Student: The target is limonene-1,2-epoxide hydrolase: MENHSVYSVGTAKEVVLALINAINHEDFQGARAYASTDMQFQGVLGAHYGAEAYFLDMEKMKLKYDIKRIFADGNDVCLLYNLDISGVTIFSCGWYHVEDGRVKSLKVVFDPRPILEKKK

The starting nanobody, numbered sequentially, is: QLQLVESGGGLVQPGGSLRLSCEASGFTVSIIIDYWYRQAPGKQRELVAFIFSSGSANYADSVKGRFTISRDNAKNTVYLQMNSLRPEDTAIYYCVTDVIIINIYRQYWGKGTPVTVSS

Predicted complex (target, then binder):
Amino acid sequence: MENHSVYSVGTAKEVVLALINAINHEDFQGARAYASTDMQFQGVLGAHYGAEAYFLDMEKMKLKYDIKRIFADGNDVCLLYNLDISGVTIFSCGWYHVEDGRVKSLKVVFDPRPILEKKK
Amino acid sequence: QLQLVESGGGLVQPGGSLRLSCEASGFTVSIIIDYWYRQAPGKQRELVAFIFSSGSANYADSVKGRFTISRDNAKNTVYLQMNSLRPEDTAIYYCVTDVIIINIYRQYWGKGTPVTVSS
Repeated sequence: MENHSVYSVGTAKEVVLALINAINHEDFQGARAYASTDMQFQGVLGAHYGAEAYFLDMEKMKLKYDIKRIFADGNDVCLLYNLDISGVTIFSCGWYHVEDGRVKSLKVVFDPRPILEKKK
Repeated sequence: QLQLVESGGGLVQPGGSLRLSCEASGFTVSIIIDYWYRQAPGKQRELVAFIFSSGSANYADSVKGRFTISRDNAKNTVYLQMNSLRPEDTAIYYCVTDVIIINIYRQYWGKGTPVTVSS
């Protein structure tokens, strides 16, 4: 049985930073390596079950994370960052849970009011 | 402040090799990830390779098998060994470092070193 620990040897902080770096550079194929196939995402405006659904949305949004702070306790990582969405800067917090070198779950909180007040 | 200085770029024929170096000076405790990026004229910057503090390395598909990233912690230096170079590898290569100090995240960029692959 092949041991994949070499590809997953990052700490939780390193895994999360590598994931965000890939997203920031629109390397969505590379980003998939840092997420479990059954990754669960829960955000303020929606949720995804499975990494593929999550990355399809990330490919559409092309978010650029401006990371401010990162905290970790074991395999749980809290990332504080700004995003620009539709011309609005939104301060956000993401809670990443990492298992076996891959993000297993992500819960995001932010104030959605500035986004909801803007119309297409 | 962390300062990154790249060296080792230059002109090389296709099929040739170059070794890029990136020396970090300043406080280097809490370096988490080192990256190499490149940018060709008129193109967007792209990731080439990165290395975790553990030594585990990752590569863009376009360079796998030809490039090797490595780190010498004693010298605070990251290397990119580039073999079997192609004209498509012509770019300015940037060293990039992620640092965490008391939970504050910072990313530092070197000035870049030009690489030209031309017959």

Tutor: Every structure and outcome here is predicted, and none is measured.

Student: The starting binder is our first template. Its CDR3 residue Asn103 pairs backbones with target Ile70 and rests against Phe71. Suppose we make the swap p.Asn103Asp. Would it be a poorer binder?

Tutor: Yes, poorer in the prediction. No reliable pose emerges, but a charge may be unwelcome beside those nonpolar residues.

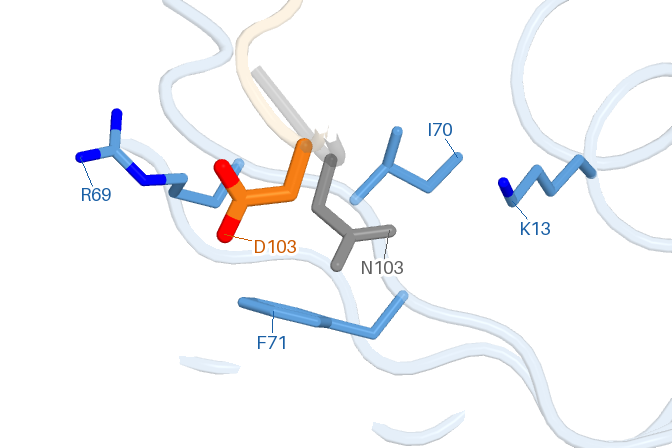
The swap p.Asn103Asp, old side chain gray and new orange, with target Lys13, Arg69, Ile70 and Phe71 in blue. Dashes in these pictures mark polar contacts in a single prediction; some don't hold up in repeat predictions, and the text doesn't count them.

Student: Binder Asp98, in CDR3, only grazes target Leu17. Is p.Asp98Trp better, worse or a tie?

Tutor: Worse, as modelled. Its placement is uncertain, so nothing shows the large ring making use of that leucine.

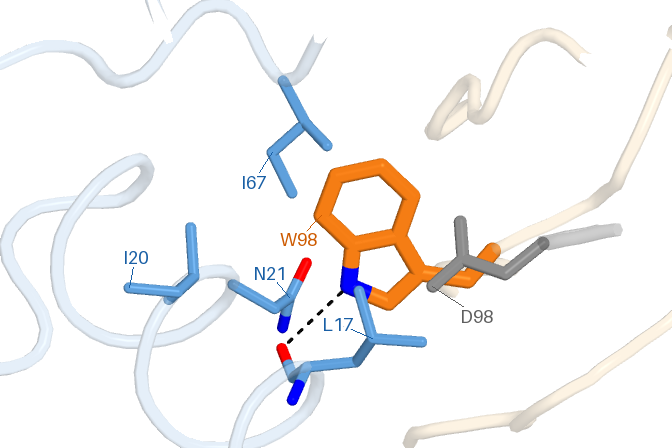
The swap p.Asp98Trp with target Leu17, Ile20, Asn21 and Ile67.

Student: Ile100 in CDR3 leans on target Ile70. Does p.Ile100Met hurt binding?

Tutor: Yes, it is predicted to hurt. The new contacts are unclear; flexible methionine may fit less snugly than branched isoleucine.

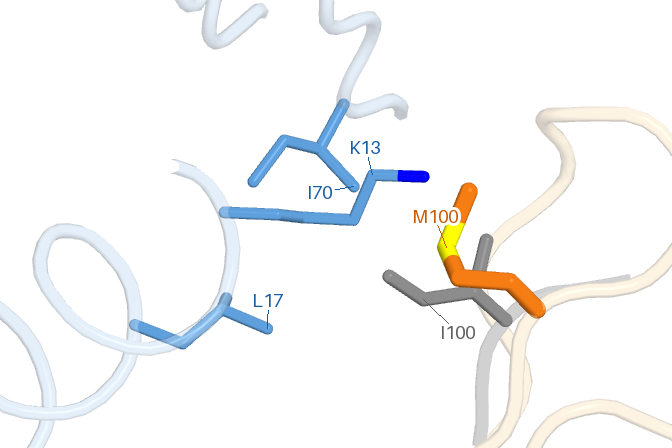
The swap p.Ile100Met with target Lys13, Leu17 and Ile70.

Student: Ser53 in CDR2 hydrogen-bonds to target Glu14 through both backbone and side chain. Is p.Ser53Gly likely to strengthen binding?

Tutor: No, it is expected to weaken it. There is no dependable pose, but glycine lacks the hydroxyl that presumably helps hold the carboxylate.

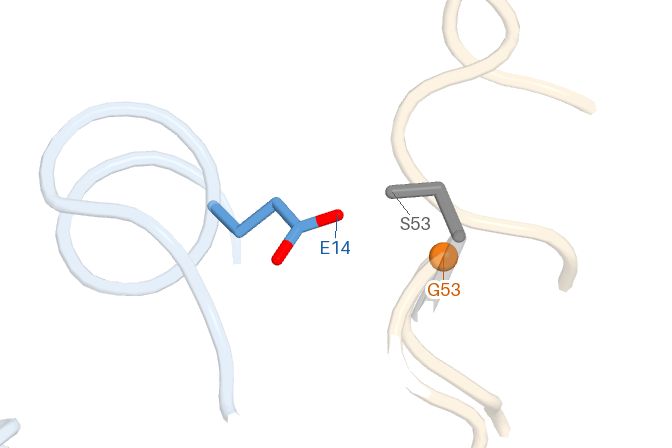
The swap p.Ser53Gly with target Glu14.

Student: Tyr105 in CDR3 lies against target Leu17 and Ile67 and pairs backbones with Lys68. Would p.Tyr105Met make a poorer binder?

Tutor: Yes, a poorer one is predicted, with no settled pose. That nonpolar patch may need a broad ring to cover it.

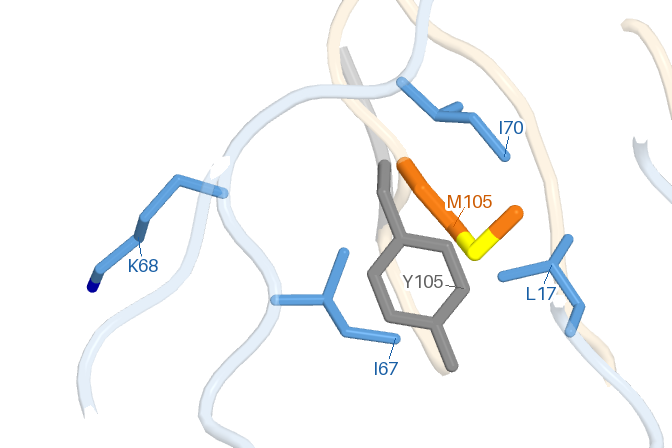
The p.Tyr105Met variant laid onto the template's pose, with target Leu17, Ile67, Lys68 and Ile70.

Student: Ile33 in CDR1 touches target Glu14 and Leu17. How would you tag p.Ile33Val: better, worse or tie?

Tutor: Worse, by prediction. The geometry is unresolved, though valine, one carbon smaller, may fall short of the target helix.

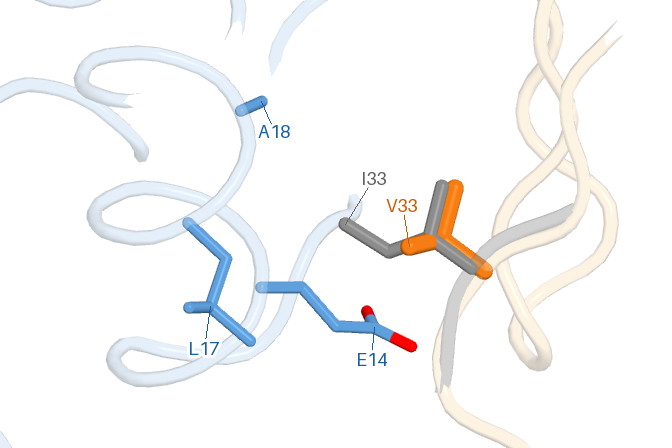
The p.Ile33Val variant laid onto the template's pose, with target Glu14, Leu17 and Ala18.

Student: Back to binder Asn103, beside target Ile70 and Phe71. Does p.Asn103Val hurt?

Tutor: Yes, predicted binding suffers, and the pose is uncertain. Since charged and nonpolar replacements both lose, asparagine's shape or backbone preferences may matter more than charge alone.

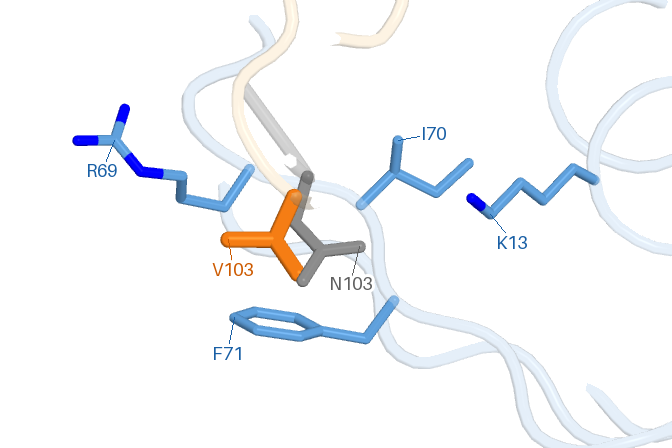
The swap p.Asn103Val with target Lys13, Arg69, Ile70 and Phe71.

Student: And binder Asp98, with its faint touch on target Leu17: is p.Asp98Asn likely to strengthen binding?

Tutor: No, the prediction is weaker, with no trustworthy contacts to explain it. As tryptophan also loses, the aspartate may support the binder's own loop.

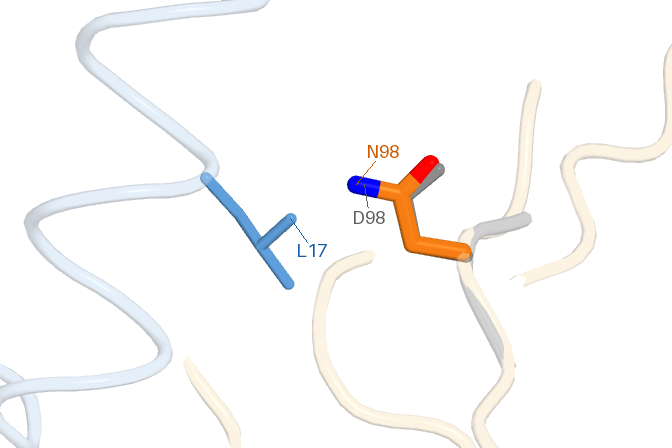
The swap p.Asp98Asn with target Leu17.

Student: Tyr35 in CDR1 sits against target Asn21. Suppose p.Tyr35Leu were present. Would binding be poorer?

Tutor: Yes, as computed, so the template is still the starting design. The variant cannot be placed reliably; perhaps leucine cannot replace a flat ring against that amide.

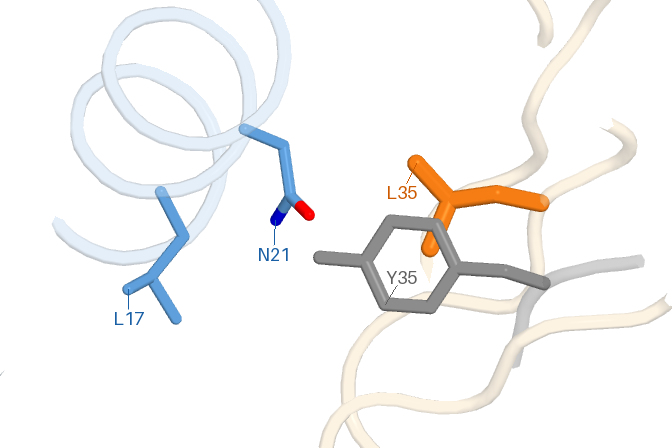
The swap p.Tyr35Leu with target Leu17 and Asn21.

Student: Ile102 in CDR3 has no consistent target contact. Better, worse or tie for p.Ile102Asp?

Tutor: Far better in the prediction, and this becomes the template. The Asp102 backbone hydrogen-bonds to target Arg69, and binder Gln107 gains a hydrogen bond to target Asn21. Aspartate may suit an exposed loop position and complement the arginine's positive charge.

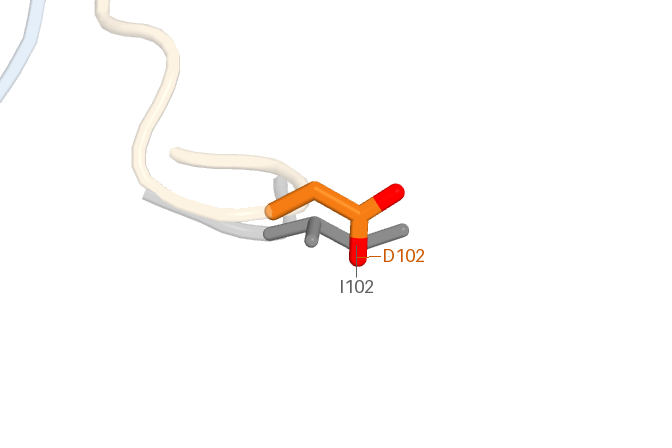
The swap p.Ile102Asp, with no target residue close enough to draw.

Student: In this template, Asn58 in CDR2 just brushes target Ser8 and Tyr34. Does p.Asn58Tyr hurt?

Tutor: Yes, it hurts predicted binding badly. No convincing pose remains, so crowding by the larger ring is only a guess.

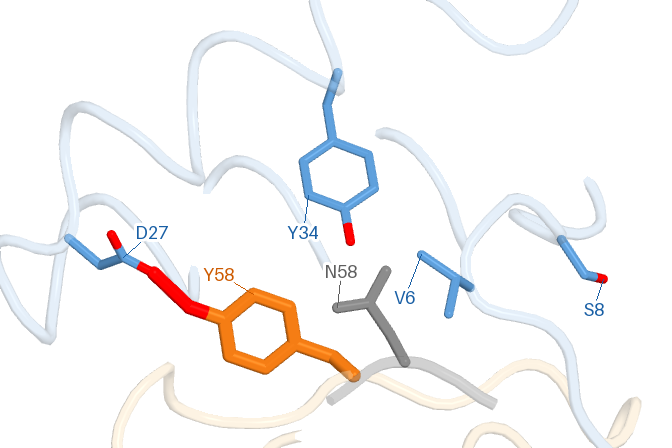
The swap p.Asn58Tyr with target Val6, Ser8, Asp27 and Tyr34.

Student: Binder Ser53 still holds target Glu14 by backbone and hydroxyl. Is p.Ser53Gln likely to strengthen binding?

Tutor: No, it is expected to weaken it greatly. The contacts are uncertain, but glutamine may be too long to bond where serine does.

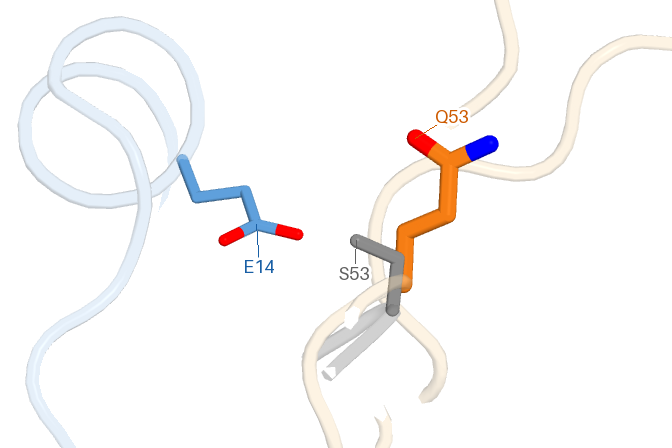
The swap p.Ser53Gln with target Glu14.

Student: Ala57 in CDR2 hydrogen-bonds through its backbone to target Ser8. With p.Ala57Phe, would the binder be poorer?

Tutor: Yes, far poorer as modelled, and without a clear pose. The bulky ring might disturb how CDR2 meets that target loop.

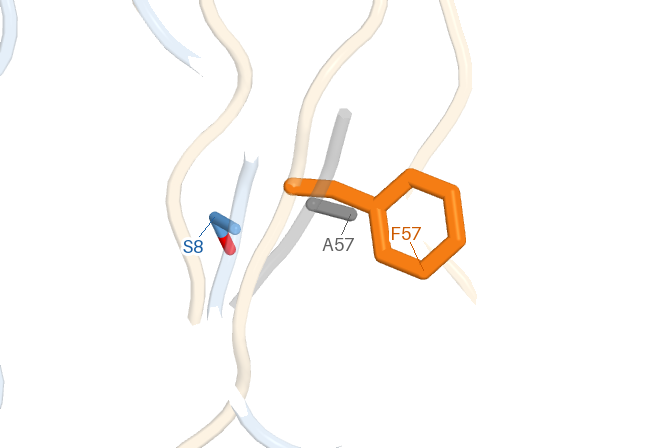
The p.Ala57Phe variant laid onto the template's pose, with target Ser8.

Student: Phe50 in CDR2 presses against target Ala18 and Tyr34. Which tag fits p.Phe50Tyr: better, worse or tie?

Tutor: Worse, the prediction says. Tyr50 keeps both contacts and adds a hydrogen bond to target Tyr34, but binder Gln107 loses its bond to target Asn21. Accommodating the hydroxyl may shift the binder, costing more than the new bond returns.

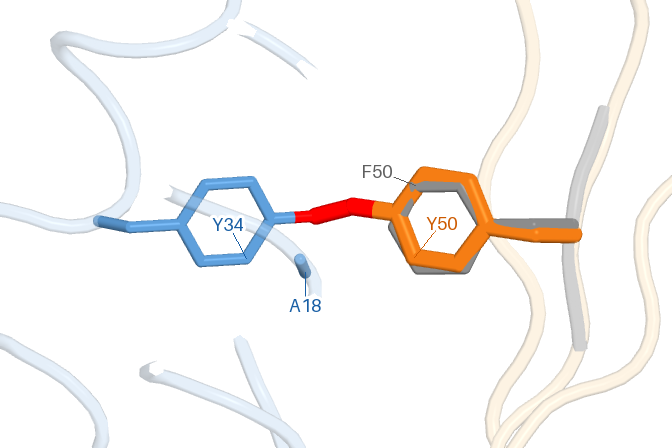
The swap p.Phe50Tyr with target Ala18 and Tyr34.

Student: Ile31 in CDR1 makes no lasting contact with the target. Does p.Ile31Asp hurt?

Tutor: No, it is predicted to help, and it joins Asp102 in the template. Asp31 only skims target Glu14, while binder Ile32 loses its packing there. These contacts don't explain the gain; removing an exposed nonpolar side chain may contribute.

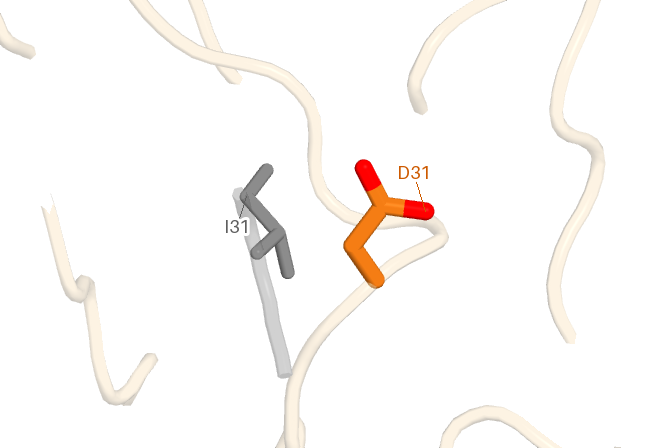
The swap p.Ile31Asp, old binder laid onto the new pose, with no target residue close enough to draw.

Student: Ile104 in CDR3 lies along target Arg69. Is p.Ile104Thr likely to strengthen binding?

Tutor: No, this step is predicted to be neutral, so the template keeps isoleucine. Thr104 hydrogen-bonds to target Arg69, as does the backbone of binder Asn103. The polar bonds seem to roughly repay the lost packing.

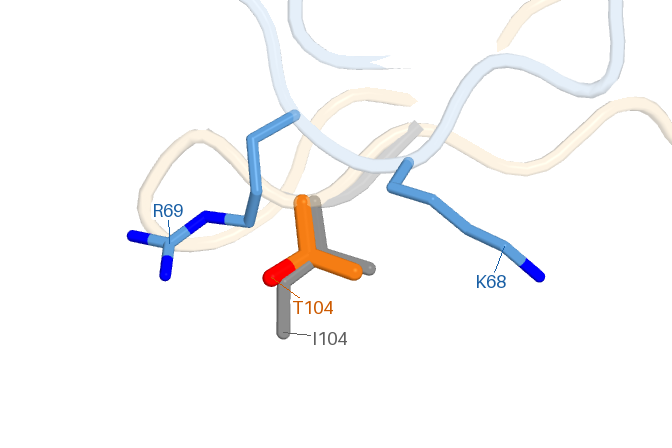
The swap p.Ile104Thr with target Lys68 and Arg69.

Student: Ile32 in CDR1 now hardly reaches target Glu14. Suppose we add p.Ile32Tyr. Would the binder be poorer?

Tutor: No, it is predicted to be better, and becomes the template. Tyr32 touches target Glu14 just as lightly, and binder framework residue Tyr37 loses its hydrogen bond to target His25, so the contacts leave the improvement unexplained.

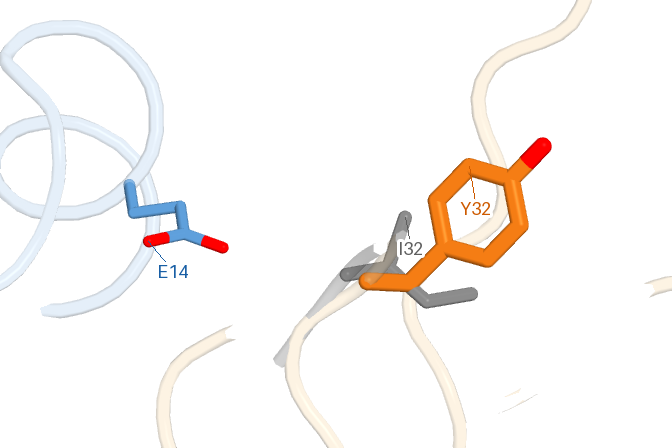
The swap p.Ile32Tyr with target Glu14.

Student: Binder Ser53 retains its backbone and side-chain bonds to target Glu14. Is p.Ser53Asn better, worse or a tie?

Tutor: Far worse, as computed. Asn53 keeps the backbone bond but loses the side-chain one. Together with glycine and glutamine, this suggests that the site needs a small hydroxyl at just that reach.

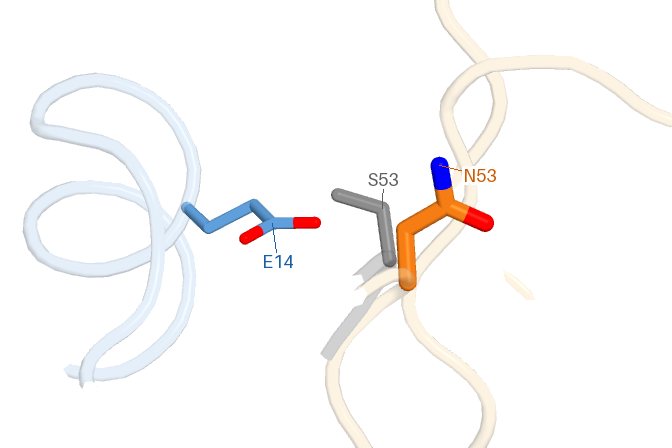
The swap p.Ser53Asn with target Glu14.

Student: Which design comes out best overall?

Tutor: The one carrying p.Ile31Asp, p.Ile32Tyr and p.Ile102Asp. It is predicted to be far better than the start, with a confidently modelled interface.

Its sequence is: QLQLVESGGGLVQPGGSLRLSCEASGFTVSDYIDYWYRQAPGKQRELVAFIFSSGSANYADSVKGRFTISRDNAKNTVYLQMNSLRPEDTAIYYCVTDVIIDNIYRQYWGKGTPVTVSS

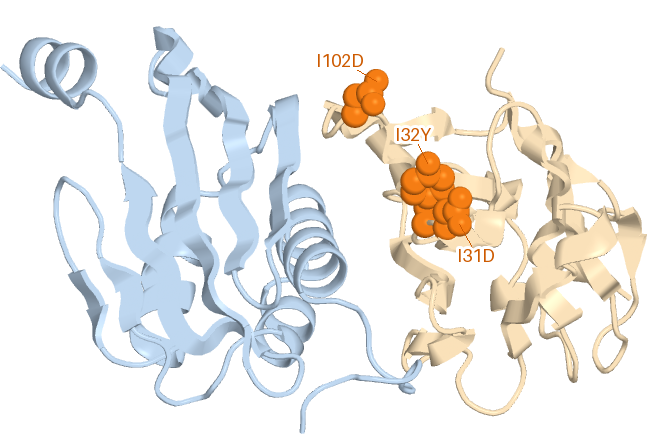
The whole final complex, target pale blue and binder pale orange, with side chains that differ from the start as orange spheres.

Student: What does this target want from a binder?

Tutor: Against the target's helical surface, the predictions favor binder Ser53 bonded to target Glu14, along with nonpolar and aromatic side chains. Binder Ile33 meets target Glu14 and Leu17, binder Phe50 and Phe52 cover target Ala18, and binder Tyr35 and Tyr37 engage target Asn21. Binder Ser54 and Ser56 bond to the backbone of the nearby target loop.

Along the target strand, they favor CDR3 Asn103 and Tyr105 pairing backbones with target Ile70 and Lys68, with branched binder Ile100 packed alongside. Binder position 104 accepts isoleucine or threonine against target Arg69.

At the binder's margins, they prefer aspartate at 31 and 102 and tyrosine at 32 over isoleucines that touch little. They disfavor bulky rings at 57 and 58, an added hydroxyl at 50, trimming Ile33, removing the rings at 35 and 105, and replacing Ser53, Asp98 or Asn103.